How does an antibody grip a surface made mostly of small or greasy side chains? On the DUF1330 domain-containing protein from Mycobacterium kubicae, the site in question runs from a helix through a short loop into a strand. A binder must fit its nonpolar parts while finding partners for a serine, a glutamine and exposed backbone groups.

Target sequence: MSVYFVVNAAITNPGLLAEYMAEVAPVLSQIPCKVLVVDDDSEVIEGQPAGARTVILEFPSRQEFNEFYNSPQYEPLLGKRLAATEGFALLVSGLSADSSGPAPTT

Starting antibody Fv: VH: EVQLVESGPGLVKPSETLSLTCTVSRFSVGDYILTWIRQPPGKGLEWIGGIFFNLATFYSSWAKSRVTISVDTSKNQFSLKLSSVTAADTAVYYCARNGREGGRLVYAFDLWGQGTLVTVSS VL: DIQMTQSPSSLSASVGDRVTITCQSIKSDIDIGLGWYQQKPGKAPKLLIYEASTLQSGVPSRFSGSGSGTDFTLTISSLQPEDFATYYCAGIDKNTLVSTFGQGTKVEIK

Predicted structure:
């Protein structure tokens, strides 16, 4: 079941964030994840976000996310992201896609 | 079919900006590392740079000062801009992608566009 | 940038010959990013071998890749008429995503 890593933040250090982005790209390239959203100009529809930056990554499982997030390769990069932004991150469960359910009765 | 197709002007004047677009079919520009490669007539292949998952761009040493690679996810396209061109920039320009195997990226260019010739001439 | 030195720059061979092309990197740890490509005149390059030794789907088994570290080899065990082309190695650094091509090797009919 896919999980989604959702980040919303204000950018407080654009130069440091650019360094983080360049350094995290190779790390993400080595794992089976998809980058669905990187939007630094998110439109507020309602409520109070932490900022205009929204990132959504899709992982095949919670285990795959945990292996990435807790890896020695990511640990110093996490420090950079947190120093460059102010906001929050959520790990969100995807819906189960049971497309192989019972065949329809005619 | 899965395809990449280069498009843009075939003739560019010296000192101007070369601008190309790669249109992608049957896969998302956000799912792959997307790359520009060129080949001057009668010469070898030269890697220019790429864009990864809409996150970051990366360039060869010579390209850093002159090249911008960007993506338009709404059109499923990515583009190349090369500033201040000279006759040395005359080449066939290819777009390409890395492969995927079992959900992970493969570090090789498994799919190429057909290429488009750009001539820099007065 | 990665430097890839490919040799020879050209060779002449007959149908049925065993052909060997080498590629040398100054940087070790490029095995997973090392590929071999074939290009015929007027055509886009075609991937033959990836990860130094893995045969791309649809590529004839007479092509093989070997080597590790800094030294890599493409071998054509029995050259066929359709194999006269220019061959390139390329390295993609998995840690920076920076890439480069070798200079190419033109394989010509003797």
């Amino acid at each position: 079941m896919s999980v989604y890593f959702v980040v919303n933040a204000a950018i407080t250090n654009p130069g440091l964030l650019a360094e983080y982005m360049a350094e995290v790209a190779p790390v993400l390239s080595q794992i089976p994840c998809k980058v669905l959203v990187v939007d630094d100009d998110s439109e507020v529809i309602e409520g109070q976000p932490a900022g205009a930056r929204t990132v959504i990554l899709e992982f095949p499982s919670r285990q795959e996310f945990n292996e990435f997030y807790n890896s020695p390769q990511y640990e110093p990069l996490l420090g950079k992201r947190l120093a460059a932004t102010e906001g929050f991150a959520l790990l969100v469960s995807g819906l189960s896609a049971d497309s192989s359910g019972p065949a329809p009765t005619t | 079919e899965v395809q990449l197709v280069e498009s843009g002007p075939g003739l560019v004047k010296p000192s101007e900006t070369l601008s190309l677009t790669c249109t992608v079919s049957r896969f998302s520009v956000g799912d792959y590392i997307l790359t520009w490669i060129r080949q001057p007539p009668g010469k070898g292949l030269e890697w220019i740079g790429g864009i990864f998952f809409n996150l970051a761009t990366f360039y060869s040493s010579w390209a850093k000062s002159r090249v911008t690679i960007s993506v338009d996810t709404s059109k499923n396209q990515f583009s190349l801009k090369l500033s201040s061109v000279t006759a040395a920039d005359t080449a066939v320009y290819y777009c390409a992608r890395n492969g995927r195997e079992g959900g992970r990226l493969v570090y090789a260019f498994d799919l190429w566009g057909q290429g488009t010739l750009v001539t820099v001439s007065s | 940038d990665i430097q890839m030195t490919q040799s020879p720059s050209s060779l002449s061979a007959s149908v049925g010959d065993r052909v060997t092309i080498t590629c040398q990197s100054i940087k070790s740890d490029i095995d997973i990013g090392l590929g071999w490509y074939q290009q015929k005149p007027g055509k886009a390059p075609k991937l033959l071998i990836y990860e130094a030794s893995t045969l791309q789907s649809g590529v004839p088994s007479r092509f093989s890749g070997s080597g590790s570290g800094t030294d890599f080899t493409l071998t054509i065990s029995s050259l066929q008429p359709e194999d006269f082309a220019t061959y390139y190695c390329a390295g993609i650094d998995k840690n920076t995503l920076v890439s480069t091509f070798g200079q190419g090797t033109k394989v010509e009919i003797k």

All structures and binding outcomes here are computational predictions, and none has been tested by experiment. Residues are numbered sequentially along each chain, not by an antibody convention.

At the start, heavy-chain Phe52, Phe53 and Leu55 in CDR-H2 cover target Met21, Ala25, Leu28, Ser29, Val35 and Val38. In CDR-H3, Leu105 and Tyr107 meet target Ser29, with Tyr107 hydrogen-bonding to it. In light-chain CDR-L3, Lys94 engages target Gln30 and Leu97 rests on target Pro26. Each mutant is built from, and compared with, the working design, meaning the best so far.

## Mutant 1: heavy-chain G102N

By the model's reckoning, the G102N mutant binds about as well as the working design. Gly102, in CDR-H3, has no lasting contact with the target, and asparagine only grazes target Pro32. Nearby heavy-chain Arg104 gains a hydrogen bond to the backbone of target Gln30, without evident benefit. The position seems peripheral, and the edit is not kept.

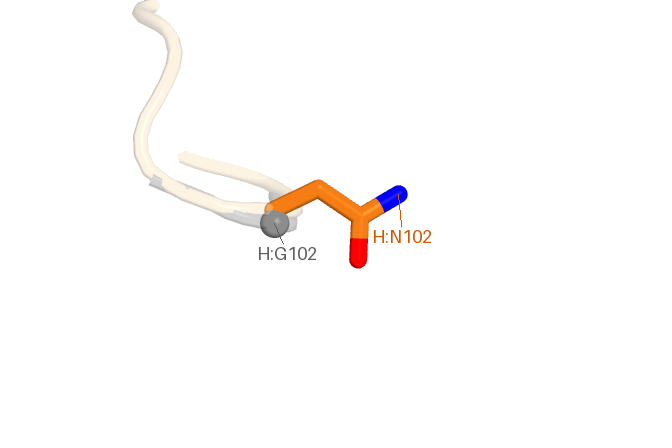
Heavy-chain G102N, with the old side chain gray and the new one orange; target residues, blue in these close-ups, are too distant to appear here. These views use one predicted model apiece and draw its polar contacts as dashes; some don't hold up in repeat predictions, and the text doesn't count them.

## Mutant 2: light-chain K94M

K94M likely makes the antibody a far looser binder. Lys94 lies against target Gln30 and hydrogen-bonds to it through its own backbone, whereas the mutant cannot be placed on the target with confidence. Methionine has similar reach but no charge, so lysine's charged tip may matter, although there is no reliable structure to show how. Lys94 stays.

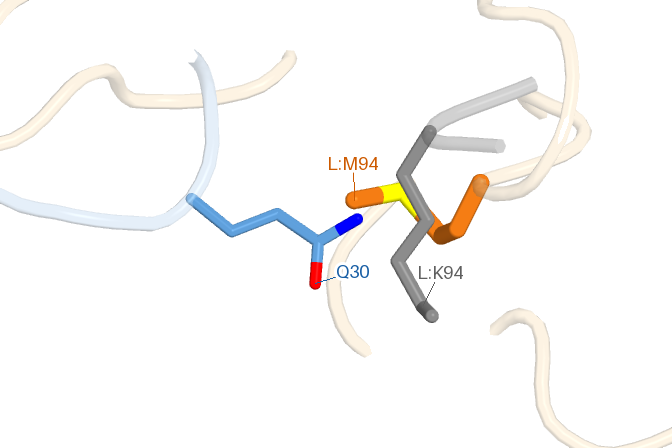
Light-chain K94M beside target Gln30.

## Mutant 3: heavy-chain L55I and light-chain N95M

The predicted consequence of L55I/N95M is weakened binding. Isoleucine at heavy-chain 55 keeps target Met21 and Val35 but trades Val38 for Ala25. Light-chain Asn95 skims target Pro26 and Gln30, while methionine skims only Pro26.

Around the target loop, heavy-chain Leu105 gains backbone hydrogen bonds to Ser29 and Gln30, but heavy-chain Tyr107 loses part of its hold on Ser29 and light-chain Lys94 loses its bond to Gln30. Either edit could be responsible for the decline, and neither is carried forward.

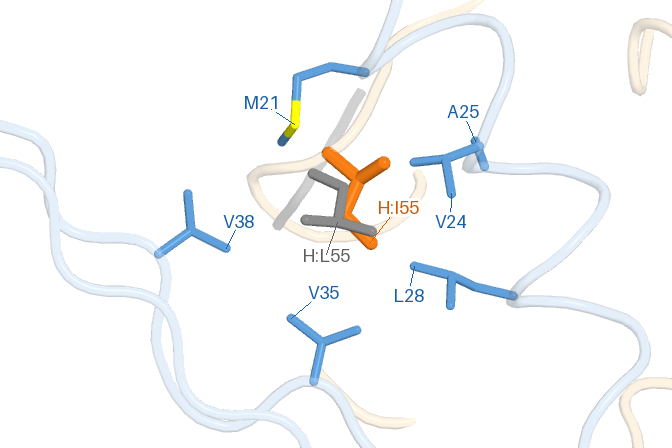
Heavy-chain L55I among target Met21, Val24, Ala25, Leu28, Val35 and Val38.

## Mutant 4: heavy-chain F53Y and light-chain K94N

The model rates F53Y/K94N a weaker binder than the working design. Tyrosine at heavy-chain 53 meets target Val35 just as phenylalanine does. Asparagine at light-chain 94 gives up the hydrogen bond and packing with target Gln30 and merely brushes Pro26. Heavy-chain Tyr107 exchanges a bond to the backbone of target Ser29 for one to Gln30. The result fits a preference for lysine at 94, though the added hydroxyl at 53 could also cost something. Both edits are dropped.

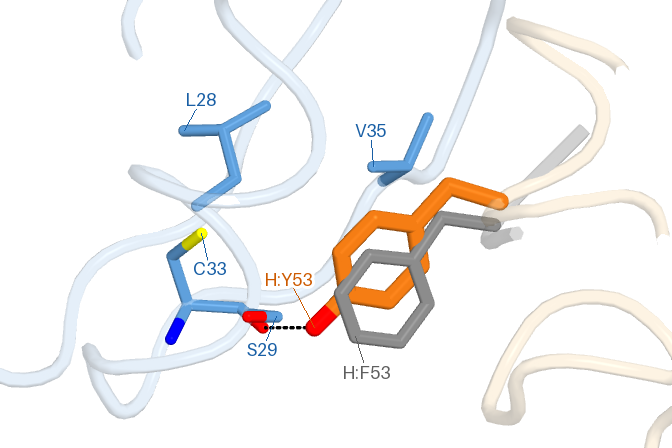
Heavy-chain F53Y near target Leu28, Ser29, Cys33 and Val35.

## Mutant 5: heavy-chain F53L

F53L is expected to loosen binding. Leucine still reaches target Val35, but heavy-chain Tyr107 shifts from target Ser29 toward Gln30, and light-chain Lys94 loses its packing against Gln30. The phenyl ring may help position the antibody in a way that the smaller leucine cannot. Phe53 is retained.

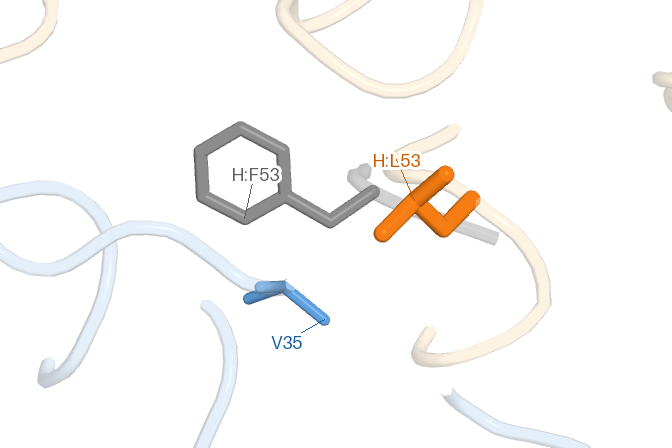
Heavy-chain F53L beside target Val35, with the old binder laid onto the new pose.

## Mutant 6: heavy-chain L55I/L105F

The computed consequence of L55I/L105F is strengthened binding. Ile55 again contacts target Met21, Ala25 and Val35 and lets go of Val38. Phe105 lies against target Ser29, as leucine does, and adds a backbone-to-backbone hydrogen bond with it. Heavy-chain Tyr107 gains packing with target Gln30, while Phe53 slips off Val35.

The new bond uses no side-chain atoms, so the ring may help by seating CDR-H3 against the end of the helix. Since L55I also appears in a weaker mutant, L105F is a tempting explanation, but neither edit is tested alone. Both enter the working design.

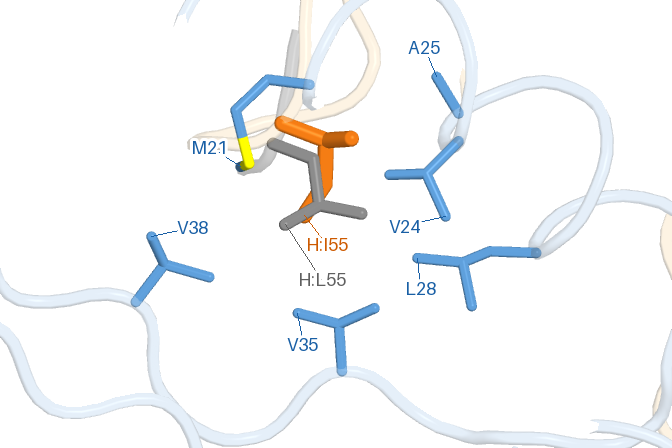
Heavy-chain L55I facing target Met21, Val24, Ala25, Leu28, Val35 and Val38.

## Mutant 7: heavy-chain N54G

By the model's reckoning, the N54G mutant is a stronger binder. Asn54, in CDR-H2, sits against target Val38 and hydrogen-bonds to its backbone. Glycine surrenders that bond and only lightly touches Met21 and Val38, but neighboring heavy-chain Ile55 now reaches target Leu28.

Glycine's small size and backbone freedom plausibly let the loop settle closer to the nonpolar patch. A hydrogen bond can be worth giving up when the surrounding fit improves. N54G is carried forward.

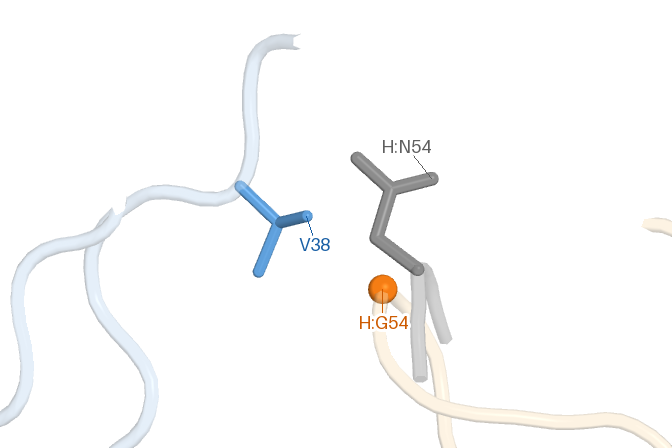
Heavy-chain N54G next to target Val38.

## Mutant 8: heavy-chain I55W/R104T

I55W/R104T likely makes binding far looser. Tryptophan keeps target Met21 and Ala25 but loses Leu28 and Val35, suggesting that it is too bulky to sit where isoleucine does. Threonine at 104 retains target Ile31 and Pro32 but lacks arginine's contact with Gln30.

Heavy-chain Phe53 regains target Val35, yet Phe52 loses it, Tyr107 loses packing with Gln30, and light-chain Leu97 leaves Ala25. The damage is widespread and cannot be assigned to one edit. Neither is kept.

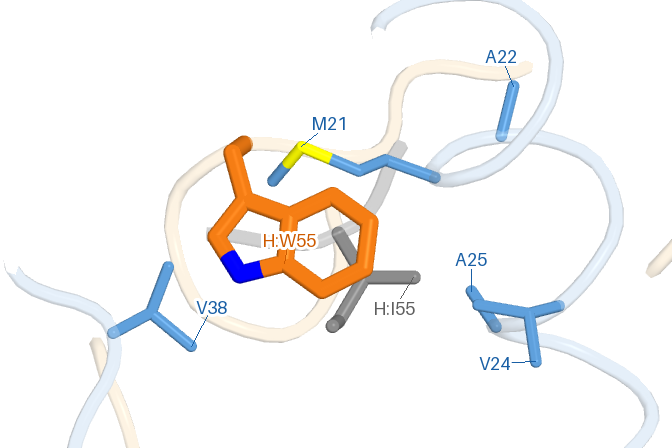
Heavy-chain I55W near target Met21, Ala22, Val24, Ala25 and Val38, with the old binder laid onto the new pose.

## Mutant 9: heavy-chain F52Y/R104K

The predicted consequence of F52Y/R104K is stronger binding. Tyr52 covers the same target residues as phenylalanine: Ala25, Leu28, Ser29 and Val35. Lys104 likewise follows arginine along target Gln30, Ile31 and Pro32. These conservative edits preserve an aromatic ring and a long, positively charged side chain, and the unchanged contacts do not explain the gain. Both join the working design.

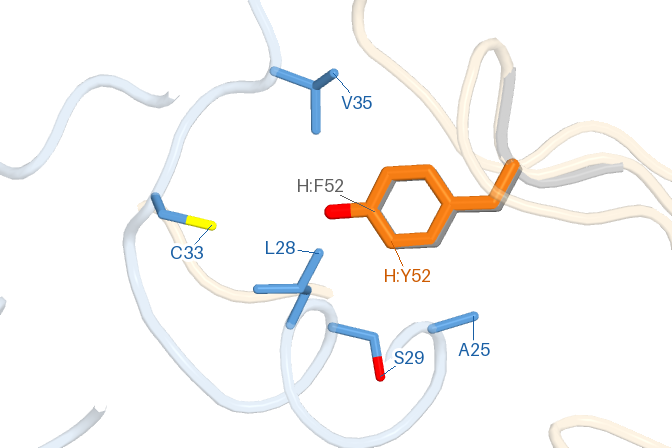
Heavy-chain F52Y among target Ala25, Leu28, Ser29, Cys33 and Val35.

## Mutant 10: heavy-chain T57A/Y107L

The model finds T57A/Y107L about as good a binder as the working design. Neither threonine nor alanine at 57 holds a steady target contact. Leucine at 107 keeps the packing with target Gln30 but forfeits tyrosine's hydrogen bonds to Ser29 and the Gln30 backbone. Heavy-chain Phe105 gains a backbone hydrogen bond to Gln30 as light-chain Lys94 loses its own.

Tyrosine's bonds therefore appear dispensable in this pairing, perhaps because other contacts compensate. The working design is unchanged.

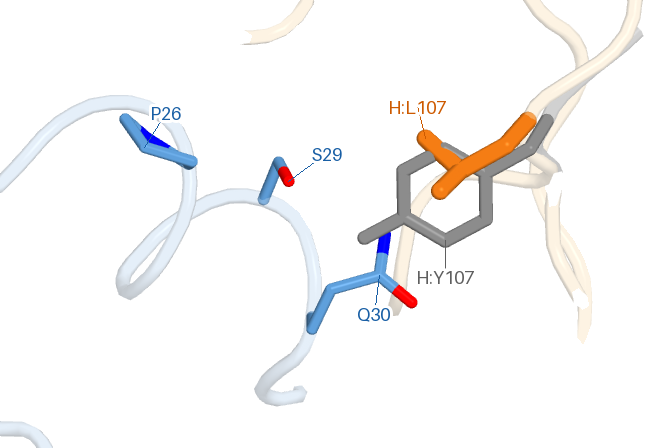
Heavy-chain Y107L beside target Pro26, Ser29 and Gln30.

## Mutant 11: heavy-chain R100K

R100K likely makes the antibody a tighter binder. Arg100, in CDR-H3, only grazes target Cys33, and lysine has no persistent target contact. Farther along the loop, Phe105 gains a backbone hydrogen bond to target Gln30. Tyr107 bonds to the Gln30 side chain, releasing Ser29 and the Gln30 backbone.

The benefit seems indirect: the slimmer lysine tip may let CDR-H3 arrange itself better around the glutamine. R100K is carried forward.

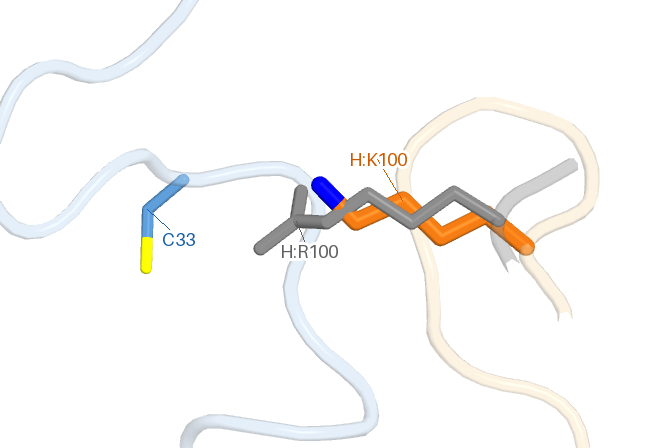
Heavy-chain R100K near target Cys33.

## Mutant 12: heavy-chain D31T

The computed consequence of D31T is greatly weakened binding. Asp31, in CDR-H1, makes only glancing contact with target Lys34, and threonine loses even that. Heavy-chain Phe105 and Tyr107 lose their hydrogen bonds to target Gln30, while Tyr107 returns to Ser29 and light-chain Lys94 bonds to Gln30 again.

Opposite charges attract without close packing, so aspartate may offer more near Lys34 than its faint contact suggests. It could also support the loop's shape. Asp31 stays.

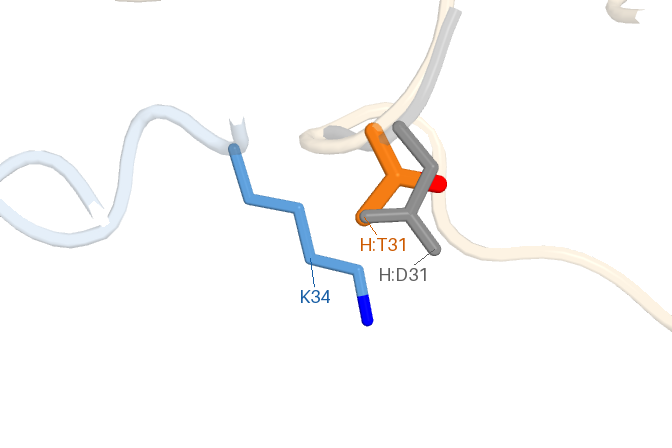
Heavy-chain D31T near target Lys34.

## Mutant 13: heavy-chain Y52F

By the model's reckoning, the Y52F mutant is a weaker binder. The ring still covers target Ala25, Leu28, Ser29 and Val35, but the hydrogen bonds around Ser29 and Gln30 rearrange just as they do with D31T.

This reversion isolates the hydroxyl and suggests that tyrosine contributed to the gain from F52Y/R104K. The hydroxyl shows no hydrogen bond to the target, so it may act by steadying the ring or neighboring loops. Tyr52 is retained.

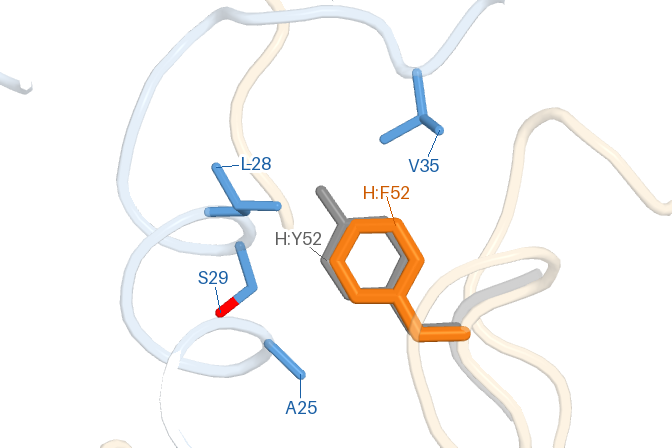
Heavy-chain Y52F against target Ala25, Leu28, Ser29 and Val35.

## Mutant 14: light-chain L97I

L97I is expected to make binding looser. Both side chains rest on target Ala25 and Pro26, and heavy-chain Phe58 even gains contact with Ala25, so the contacts leave the loss unexplained. Isoleucine branches closer to the backbone and may suit this stretch of helix less well. The edit is dropped.

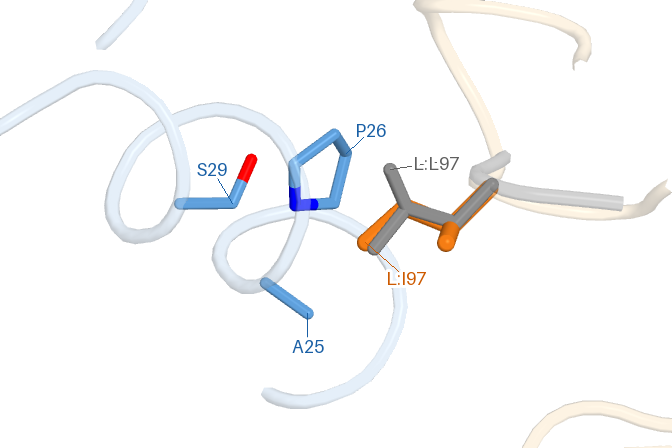
Light-chain L97I beside target Ala25, Pro26 and Ser29.

## Mutant 15: heavy-chain Y52H/I55Q

The predicted consequence of Y52H/I55Q is much weaker binding. Tyr52 and Ile55 together cover target Met21, Ala25, Leu28, Ser29 and Val35, and with both replaced the model finds no dependable binding arrangement. Histidine and glutamine would probably pay to shed water against this greasy patch without finding enough polar partners. Their separate effects are unknown, and neither is kept.

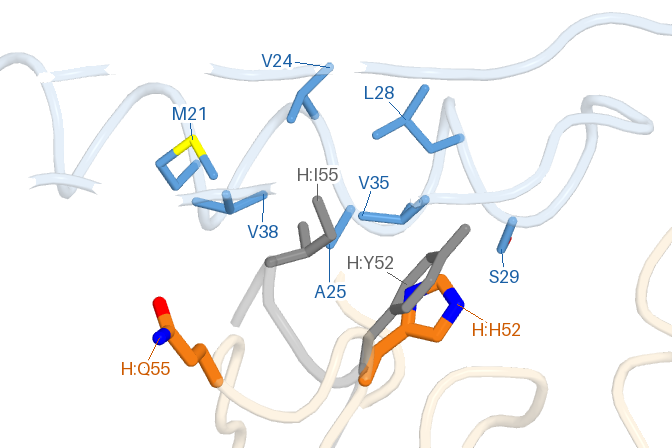
Heavy-chain Y52H/I55Q laid onto the earlier design's pose, near target Met21, Val24, Ala25, Leu28, Ser29, Val35 and Val38.

## The final design and its target

The best design is mutant 11, carrying heavy-chain F52Y/N54G/L55I/R100K/R104K/L105F and the original light chain. Its interface is modelled with confidence, and it is predicted to bind far better than the starting antibody.

Final sequence: VH: EVQLVESGPGLVKPSETLSLTCTVSRFSVGDYILTWIRQPPGKGLEWIGGIYFGIATFYSSWAKSRVTISVDTSKNQFSLKLSSVTAADTAVYYCARNGKEGGKFVYAFDLWGQGTLVTVSS VL: DIQMTQSPSSLSASVGDRVTITCQSIKSDIDIGLGWYQQKPGKAPKLLIYEASTLQSGVPSRFSGSGSGTDFTLTISSLQPEDFATYYCAGIDKNTLVSTFGQGTKVEIK

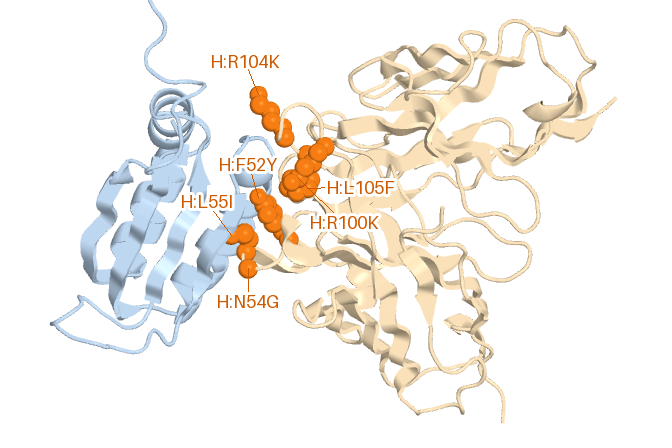
The final complex, with the target pale blue, the binder pale orange and side chains that differ from the start as orange spheres.

The predictions favor close nonpolar packing over target Met21, Ala25, Leu28 and Val35, supplied by tyrosine at heavy-chain 52 and a compact aliphatic residue such as isoleucine at 55. Glycine at 54 and phenylalanine at 53 support this region, and leucine at light-chain 97 suits target Ala25 and Pro26.

Around target Ser29, Gln30 and Pro32, the favored design combines packing with hydrogen bonds. Heavy-chain Phe105 bonds through its backbone, Lys104 lies along the loop, and Tyr107 meets Gln30, although leucine appears tolerable at 107 in the one pairing tried. Charged residues at the margins also count: the predictions prefer aspartate at heavy-chain 31 and lysine at heavy-chain 100 and light-chain 94.

They argue against neutralizing heavy-chain Asp31 or light-chain Lys94 and, on the evidence of paired edits, against tryptophan or strongly polar side chains over the greasy patch. Even an exchange of leucine for isoleucine can lower predicted binding, so shape deserves as much attention as chemical class.